Substitutions in an antibody Fv against an Aminobacterium ribosomal-family protein

A lysine projected from one helix of the target, an eL8/eL30/eS12/Gadd45 ribosomal protein domain-containing protein from Aminobacterium, offering a binder both a greasy stem and a charged tip. The binder was an antibody Fv, numbered here sequentially along each chain. All structures and binding outcomes below were computed, and none came from an experiment.

Target sequence: MIEQELFSVLGLARRAGLLIIGVDEINKKLKKNKEGLLVLLASDASSSVKRSVTAKMAEGQSILINIPLTCGEVSRAIGTTSTQIVALSRRSGLGEKIQALLAEGGNMLE

Starting design: VH: QVQLVQSGAEVKKPGASVKVSCKAFGYTFTAYVIHWVRQAPGQGLEWVGWIFPDADIIRYAQKFQGRVTMTRDTSISTAYMELSRLRSDDTAVYYCAREDLRAEGQGLDYWGQGTMVTVSS VL: DIQMTQSPSSVSASVGDRVTIACQASQSISSYLNWYQQRPGKAPQLLIYKASTLHSGVPSRFSGSGSGTDFTLTINSLQPEDFATYYCQQYGKTPWTFGGGTKLEIK

The two are predicted to dock like this:
């Protein structure tokens, strides 16, 4: 199932040091990163988090995807207590694999 | 030195199975995807699939779906590919190759030496 | 599936020549294309990734160009060790596919 695979891949991304965690850190990187971020939003993330990131994404090559994992599941996958949103470089090998997995599951880009 | 070392040549009859191993040396096994690529005699390269060694994530080319199984043992840094219900057109050299998950470069930067699998009656 | 068409299928050239090998994708793959060299009896070796970036240790006489659907590998000042078969490979979409190869023979 895509959910189980995504859970495992997020854990890997965390251990590899590739994840940007939380809306504040992601917004800082969105201002500076010309190459684009893959921004992954938990299925039950708050509307305010989504609006905050979307407002910062208009000028770049970054993409936002709603993923089929809850905040609880994302937090468990990466070893945190309360995480609604994570990101990583679209150009990393793992970033490209995550995009491919999500495309197979029919997830919509926003 | 980075190296991928594969198991030795195999001769099989139609209908049998073969399991090829690929042992990794000189790098962090879990930071790289392992791909399997085959080459029939005198032919080009054909992608079979890939596996994330440290995650339960595997993808096969549709042509091999249902006949190929990719596994790994991270404790000995070894990937495996098993192909079942062999037929004569499965005769090929089977390569493993790695892809860096953390680097921007997307190429298969190191390849195993290849394993010849011959399927004949 | 994305089909990769290489041309020519073979070429014969002399040491010192400039050789150009083409690779065409059936649909856009952006710049997600690799080039490999395979010497007889050996595994393929990465030459170029992401269309134009030379892999570590590859001589500067090799270069790659292109984006979208049309890609080119160029070998300047051909050397005897360049006798090999060359493959392009796309990774823009699954399944990842290879071109049919170009065999380079040295006169």
């Amino acid at each position: 199932m895509i959910e189980q695979e995504l859970f495992s891949v997020l854990g890997l991304a965390r251990r590899a040091g590739l994840l940007i965690i939380g809306v504040d850190e992601i917004n800082k990187k969105l201002k500076k990163n010309k190459e684009g971020l893959l921004v992954l939003l938990a299925s039950d993330a708050s509307s305010s988090v989504k609006r905050s990131v979307t407002a910062k994404m208009a000028e770049g090559q970054s993409i936002l995807i709603n993923i089929p994992l809850t905040c609880g599941e994302v937090s468990r996958a990466i070893g945190t207590t309360s995480t609604q949103i994570v990101a990583l470089s679209r150009r990393s090998g793992l970033g490209e694999k995550i995009q491919a997995l999500l495309a197979e599951g029919g997830n919509m880009l926003e | 030195q980075v190296q991928l070392v594969q198991s030795g040549a195999e001769v099989k009859k139609p209908g049998a199975s073969v399991k090829v191993s690929c042992k990794a040396f000189g790098y962090t096994f879990t930071a790289y995807v392992i791909h399997w690529v085959r080459q029939a005699p005198g032919q080009g390269l054909e992608w079979v699939g890939w596996i994330f060694p440290d995650a339960d994530i595997i993808r096969y080319a549709q042509k091999f779906q249902g006949r190929v199984t990719m596994t790994r043992d991270t404790s000995i840094s070894t990937a495996y590919m098993e192909l079942s219900r062999l037929r004569s057109d499965d005769t090929a050299v089977y390569y493993c190759a790695r892809e860096d998950l953390r680097a921007e470069g997307q190429g298969l930067d190191y390849w195993g030496q290849g394993t010849m699998v011959t399927v004949s009656s | 599936d994305i089909q990769m068409t290489q041309s020519p299928s073979s070429v014969s050239a002399s040491v010192g020549d400039r050789v150009t090998i083409a690779c065409q994708a059936s649909q856009s793959i952006s710049s997600y294309l690799n080039w490999y060299q395979q010497r007889p009896g050996k595994a393929p070796q990465l030459l170029i990734y992401k269309a134009s970036t030379l892999h570590s240790g590859v001589p500067s006489r090799f270069s790659g160009s292109g984006s979208g659907t049309d890609f080119t590998l160029t070998i300047n000042s051909l050397q005897p060790e360049d006798f090999a078969t060359y493959y392009c490979q796309q990774y823009g979409k699954t399944p990842w596919t290879f071109g049919g190869g170009t065999k380079l023979e040295i006169k």

At the start, that lysine, target Lys97, lay against heavy Val33, Trp50 and Phe52 and formed a salt bridge with heavy Glu99. Heavy Leu101 rested on target Leu12 and Leu94. Further salt bridges joined heavy Asp54 to target Arg15, heavy Arg59 to target Glu5 and Glu104, and the heavy chain's own Glu104 to target Arg91. Each candidate was compared with the parent, meaning the best design up to that point.

The first candidate, heavy alanine 55 to aspartate with heavy isoleucine 57 to methionine, was predicted to be less able to bind. In the parent, heavy Ala55 grazed target Ser8 and heavy Ile57 lay against target Glu5 and Val9. The candidate could not be placed reliably, so neither substitution could be singled out.

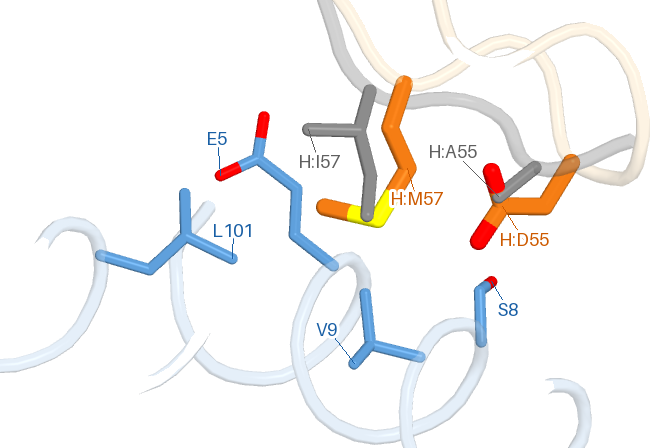
Heavy Met57 and Asp55 are laid onto the parent's pose near target Glu5, Ser8 and Val9, with old side chains gray, new ones orange and target residues blue. Here and below, any dashes link polar atoms that lie close in one sampled model; the discussion ignores those that don't recur across predictions.

Changing heavy valine 33 to glutamine and heavy arginine 102 to proline would probably have compromised binding. The valine had touched target Lys97, and the arginine target Ala16 and Leu18. Glutamine adds polarity and proline restricts the backbone, but without a dependable pose either explanation was conjecture.

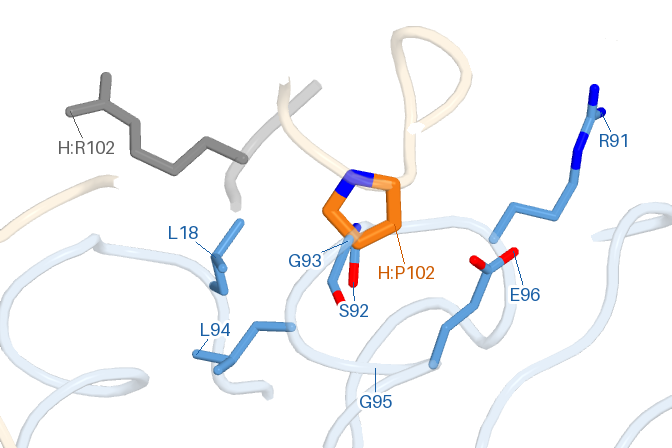
Heavy Pro102 is overlaid on the parent's pose near target Leu18 and Arg91 through Glu96.

With heavy glutamate 104 changed to isoleucine, the Fv was expected to prove an inferior binder. The glutamate had lain along target Arg91 and paired with its charge. No trustworthy pose emerged, but isoleucine cannot make a salt bridge, which suggested that an acid suited this spot better than a hydrocarbon.

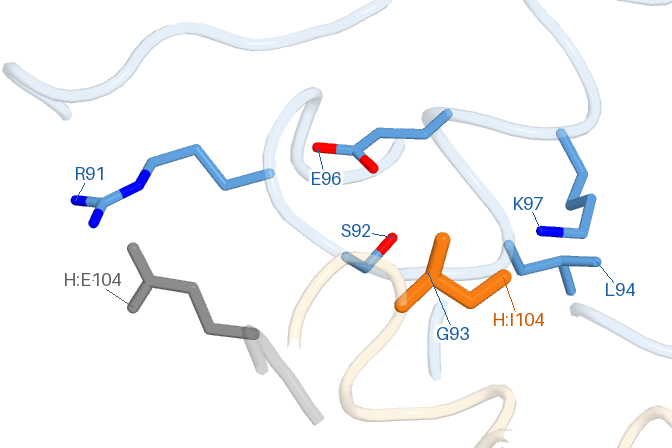
Heavy Ile104 is overlaid on the parent's pose near target Arg91 and Ser92.

Under heavy phenylalanine 52 to leucine and light serine 31 to aspartate, predicted affinity moved sharply upward. The phenylalanine had contacted target Val9, Leu94 and Lys97, whereas the smaller leucine settled on target Leu12. Light Asp31 formed a salt bridge with target Arg91, where the serine had made no lasting contact. Heavy Asp54 also reached target Leu12, heavy Glu104 hydrogen-bonded to target Ser89, and light Tyr32 met target Glu96. The new charge pair, the repacking or both could have been responsible, and this candidate became the parent.

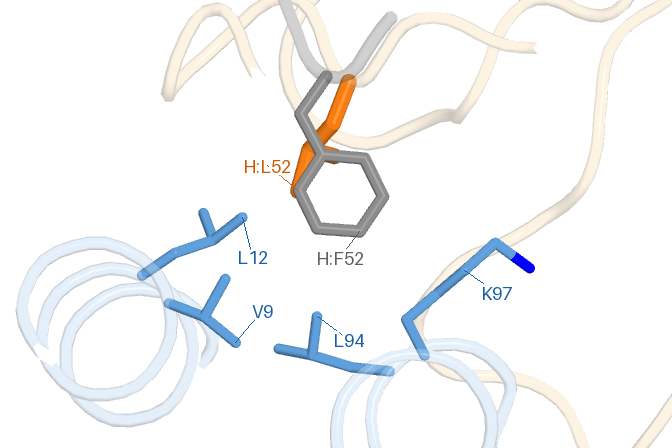
Heavy phenylalanine 52 to leucine is shown with target Val9, Leu12, Leu94 and Lys97.

Heavy arginine 102 to tyrosine with heavy glutamate 104 to proline was predicted to leave the Fv less able to bind. The tyrosine covered target Ala16, Leu18 and Leu94 but lacked the arginine's hydrogen bond to the target Ala16 backbone. The proline gave up the bond to target Ser89 and only brushed target Arg91. These losses, with some packing lost elsewhere, apparently outweighed removing an acid from beside target Glu35 and gaining a salt bridge between that residue and light Lys50.

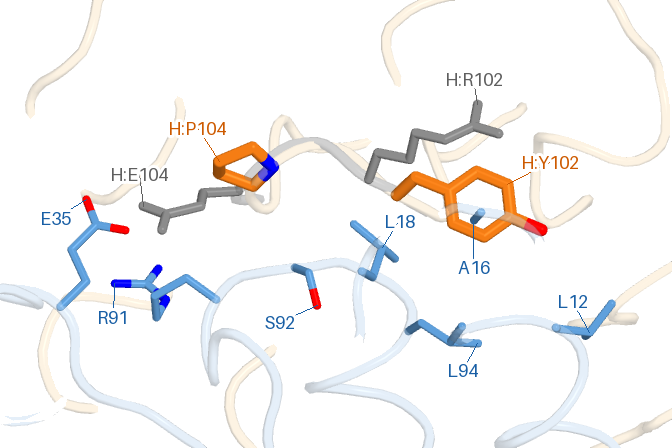
Heavy Tyr102 and Pro104 are shown with target Ala16, Leu18, Glu35, Arg91 and Leu94.

Had heavy leucine 52 gone to aspartate and heavy glutamate 99 to arginine, binding was expected to be severely compromised. The leucine had rested on target Leu12, and the glutamate, though close to target Glu96, had paired with target Lys97. The candidate's pose was uncertain, but a charge against a leucine and an arginine facing a lysine were both plausible penalties.

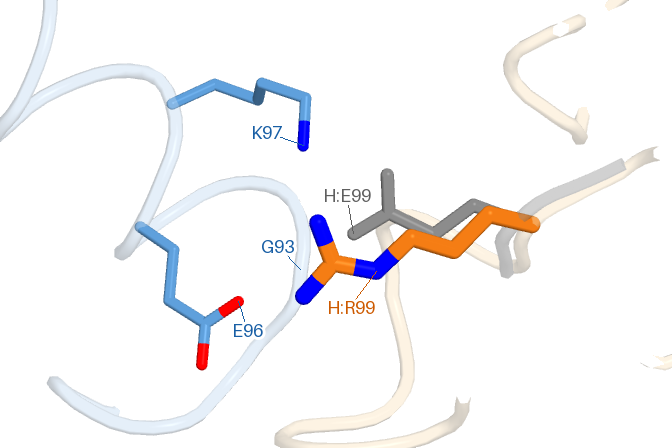
Heavy Arg99 is overlaid on the parent's pose near target Gly93, Glu96 and Lys97.

With heavy glycine 107 changed to tyrosine, the Fv was modelled as a superior binder and became the parent. Neither residue held a steady contact with the target, so the benefit was presumably indirect, perhaps through the shape of the third heavy loop. Heavy Leu101 gained packing on target Gly93 and Lys97, and heavy Thr30 on target Ala16, while heavy Arg59 and light Tyr32 lost packing.

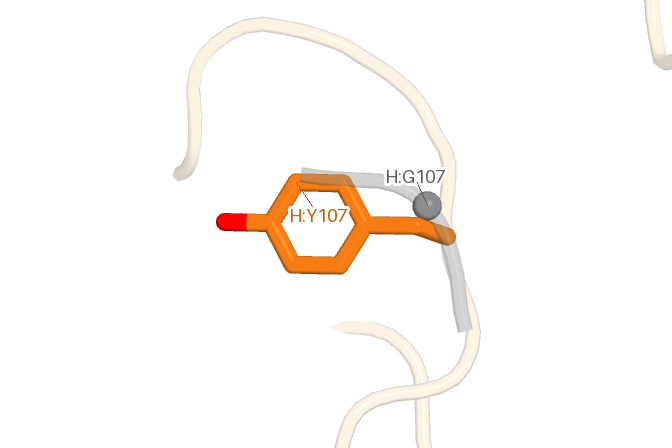
Heavy glycine 107 to tyrosine is shown with no target residue near enough to draw.

Under heavy aspartate 54 to isoleucine and heavy arginine 59 to tyrosine, computed affinity fell steeply. The aspartate had leaned on target Leu12, and the arginine had bridged target Glu5 and Glu104. Tyrosine could not replace that positive charge, though with no reliable pose the blame could not be divided.

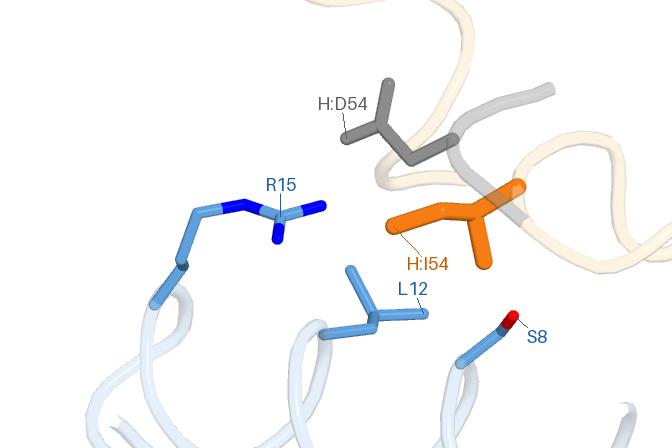
Heavy aspartate 54 to isoleucine is shown with target Ser8, Leu12 and Arg15.

Light tyrosine 91 to leucine was predicted to leave the Fv better able to bind, and it was carried forward. The tyrosine had only skimmed target Glu96, and the leucine made no persistent contact. However, light Tyr32 now packed against and hydrogen-bonded to target Glu96, and heavy Leu101 reached target Leu12, although a few other heavy-chain contacts lapsed. Removing the ring may have let its neighbours sit better.

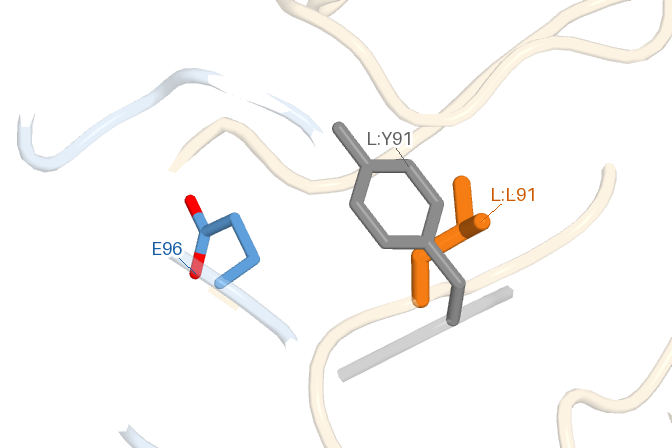
Light tyrosine 91 to leucine is shown with target Glu96.

Changing heavy arginine 102 to valine was expected to leave binding essentially untouched, and the parent was kept. Valine lay on target Leu18 as arginine had, while heavy Ala55 slipped off target Ser8. The arginine therefore seemed to serve through its hydrocarbon stem more than its charge.

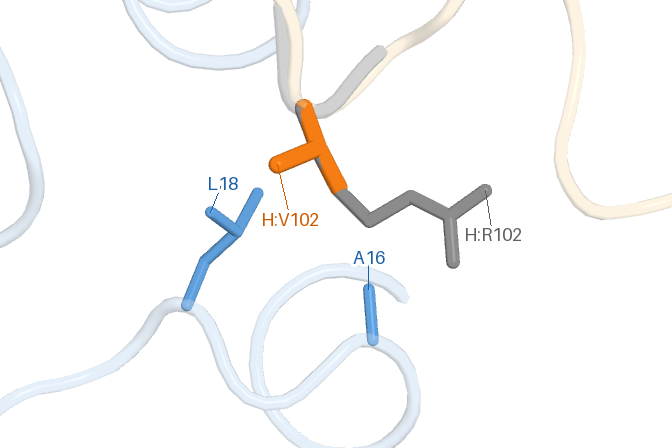
Heavy arginine 102 to valine is shown with target Ala16 and Leu18.

With heavy arginine 59 changed to glycine, the Fv was predicted to be a far inferior binder. The salt bridges to target Glu5 and Glu104 vanished, and heavy Leu101 came away from target Lys97. A hydrogen bond from heavy Glu104 to target Ser89 did not compensate. Because this substitution came alone, it pointed to the arginine as an anchor between the target's acids.

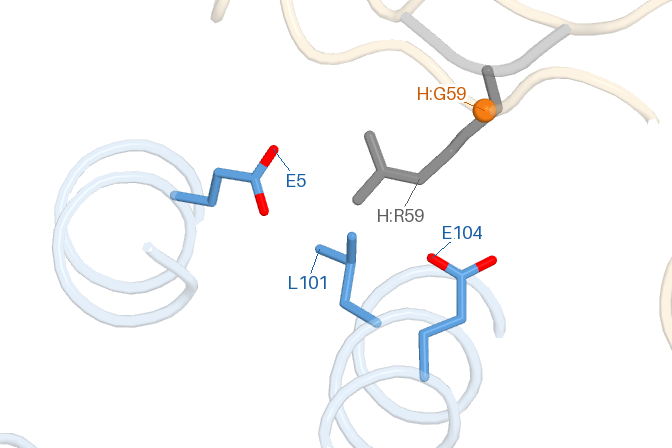
Heavy arginine 59 to glycine is shown with target Glu5, Leu101 and Glu104.

Under heavy aspartate 100 to leucine and heavy glutamine 106 to arginine, modelled affinity dropped a long way. Heavy position 100 scarcely reached target Gly93 in either form. The arginine stayed against target Glu96 but traded the glutamine's hydrogen bond to target Lys97 for one to the target Arg90 backbone. Although light Thr94 gained a bond to target Glu96, heavy Ala103 lost its backbone bond to target Gly93 and heavy Leu101 and Glu104 lost packing, suggesting a displaced loop.

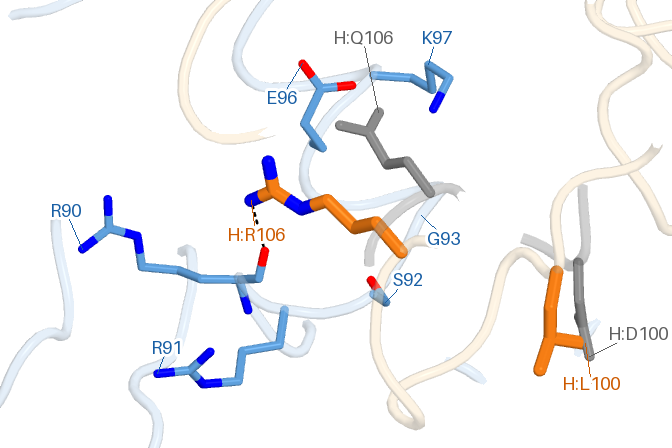
Heavy Arg106 and Leu100 are shown with target Arg90, Gly93, Glu96 and Lys97.

Heavy isoleucine 57 to histidine with heavy leucine 101 to glutamine was predicted to leave the Fv much less able to bind. The isoleucine had touched target Glu5. The leucine had nestled among target Leu12, Leu94 and Lys97 while its backbone hydrogen-bonded to that of target Gly93 and Leu94. A polar amide probably suited this greasy patch poorly, but there was no credible pose, and the histidine may have contributed.

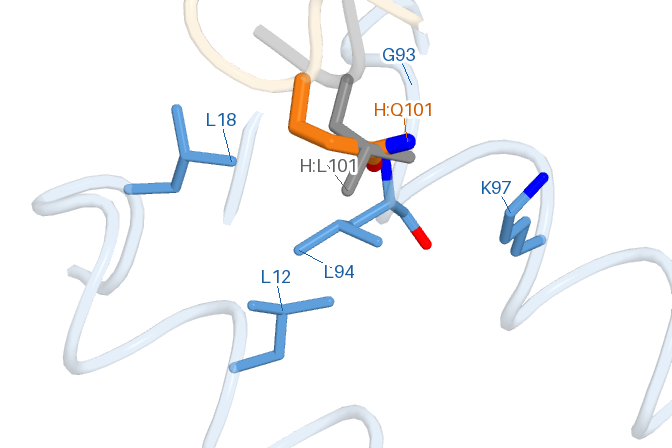
Heavy leucine 101 to glutamine is shown with target Leu12, Gly93, Leu94 and Lys97.

Had heavy glycine 105 gone to aspartate, binding was expected to suffer. Where the glycine had hardly met target Arg91, the aspartate made a salt bridge and a backbone hydrogen bond with it, and other contacts appeared elsewhere. The contacts did not explain this result.

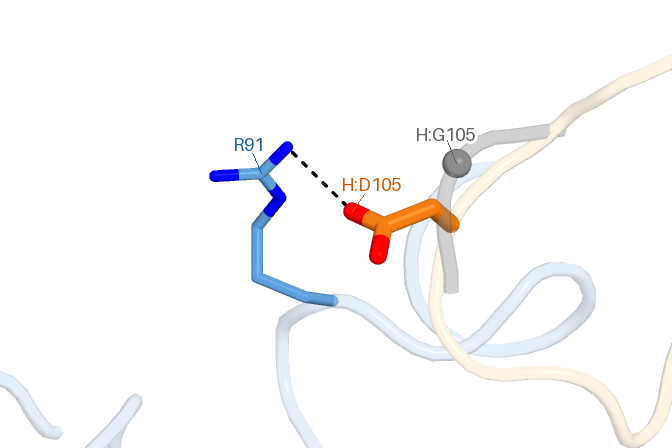
Heavy glycine 105 to aspartate is shown with target Arg91.

With heavy isoleucine 57 changed to arginine and heavy leucine 101 to tryptophan, the Fv was computed to be a much poorer binder. No firm pose showed what replaced the packing on target Glu5, Leu12, Leu94 and Lys97. Tryptophan is hydrophobic but may have been too bulky to preserve the backbone pairing, although its effect could not be separated from the arginine's.

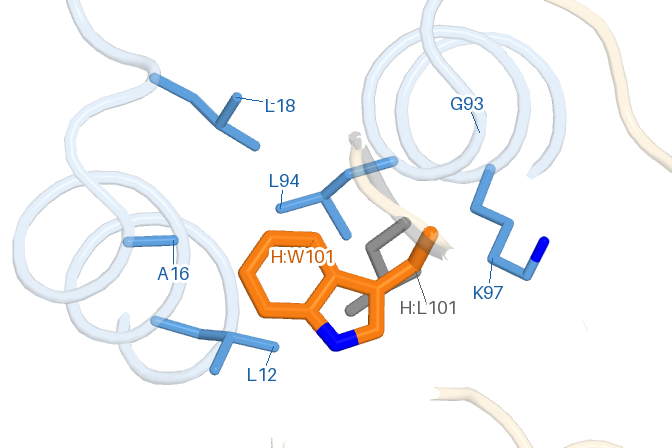
Heavy leucine 101 to tryptophan is shown with target Leu12, Leu18, Leu94 and Lys97.

Under heavy valine 33 to alanine and heavy alanine 55 to valine, predicted affinity rose, and both were carried forward. Heavy Val55 kept the contact with target Ser8 and extended to target Leu12. The shorter heavy Ala33 only grazed target Lys97, while heavy Leu52 shifted onto that lysine from target Leu12. Heavy Leu101 also left target Leu12, and heavy Gln106 lost its bond to target Lys97, but heavy Glu104 bonded to target Ser89. The pair may have distributed hydrophobic bulk more favorably.

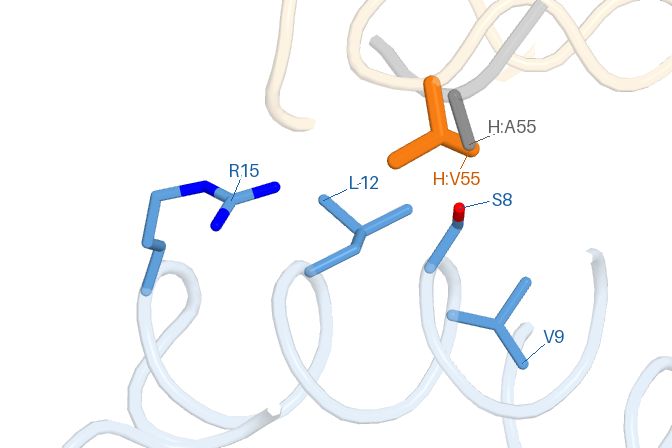
Heavy alanine 55 to valine is shown with target Ser8, Val9, Leu12 and Arg15.

Heavy threonine 30 to phenylalanine was predicted to leave the Fv about as able to bind as before, so the parent stood. The ring spread over target Leu12, Arg15 and Ala16, where the threonine had merely brushed the leucine. Heavy Glu104 lost its bond to target Ser89, possibly offsetting the added packing.

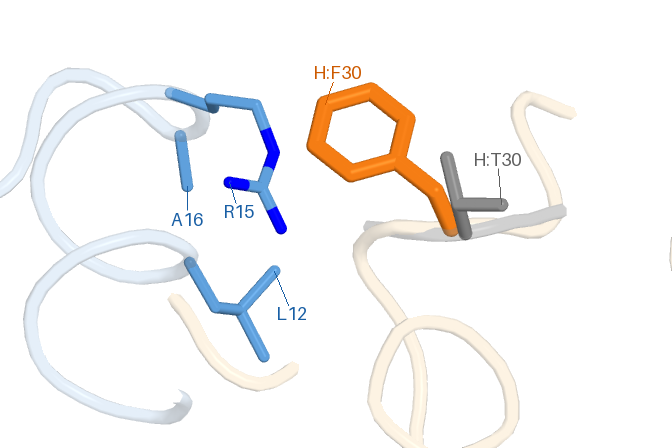
Heavy threonine 30 to phenylalanine is shown with target Leu12, Arg15 and Ala16.

The best design overall carried heavy Ala33, Leu52, Val55 and Tyr107 with light Asp31 and Leu91. It was predicted to bind far better than the start, and its interface was modelled with confidence.

Final design: VH: QVQLVQSGAEVKKPGASVKVSCKAFGYTFTAYAIHWVRQAPGQGLEWVGWILPDVDIIRYAQKFQGRVTMTRDTSISTAYMELSRLRSDDTAVYYCAREDLRAEGQYLDYWGQGTMVTVSS VL: DIQMTQSPSSVSASVGDRVTIACQASQSISDYLNWYQQRPGKAPQLLIYKASTLHSGVPSRFSGSGSGTDFTLTINSLQPEDFATYYCQQLGKTPWTFGGGTKLEIK

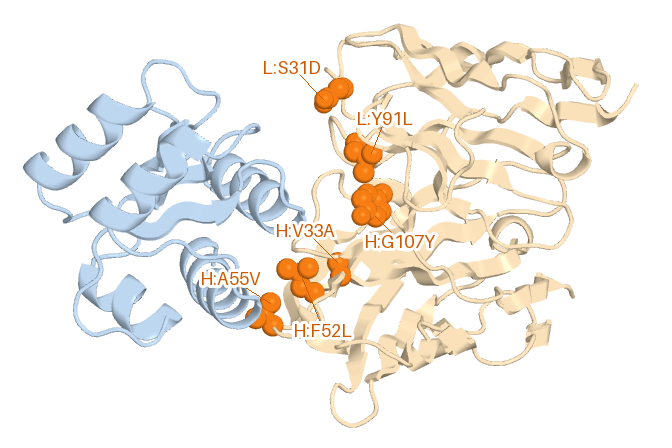
The whole final complex is shown with the target pale blue, the binder pale orange and the side chains that differ from the start as orange spheres.

Taken together, the predictions favored a hydrophobic centre of moderately sized side chains, ringed by complementary charges. Leucine at heavy 101 covered target Leu94 and Lys97, and its loop paired backbone to backbone with target Gly93 and Leu94. Heavy Trp50 and Leu52 packed against target Lys97 while heavy Glu99 met its charge, and heavy Val55 and Ile57 lay along the helix bearing target Glu5, Ser8 and Leu12.

At the rim, the predictions favored arginine at heavy 59 for target Glu5 and Glu104, and acids at heavy 54 for target Arg15, at light 31 for target Arg91, and at heavy 104 beside target Ser89 and Arg91. Light Tyr32 added hydrogen bonds to target Arg91 and Glu96. Of these positions, only heavy 59 and 104 were tested alone. Tyrosine at heavy 107 and leucine at light 91 helped without steady contact, while heavy 102 accepted valine.

The predictions disfavored stripping the charge from heavy 59 or 104 and, on the weaker evidence of paired substitutions, charge at heavy 52, charge reversal at heavy 99, polar or oversized residues at heavy 101, and proline in the third heavy loop. Extra contacts alone, as at heavy 30 and 105, did not ensure better predicted binding.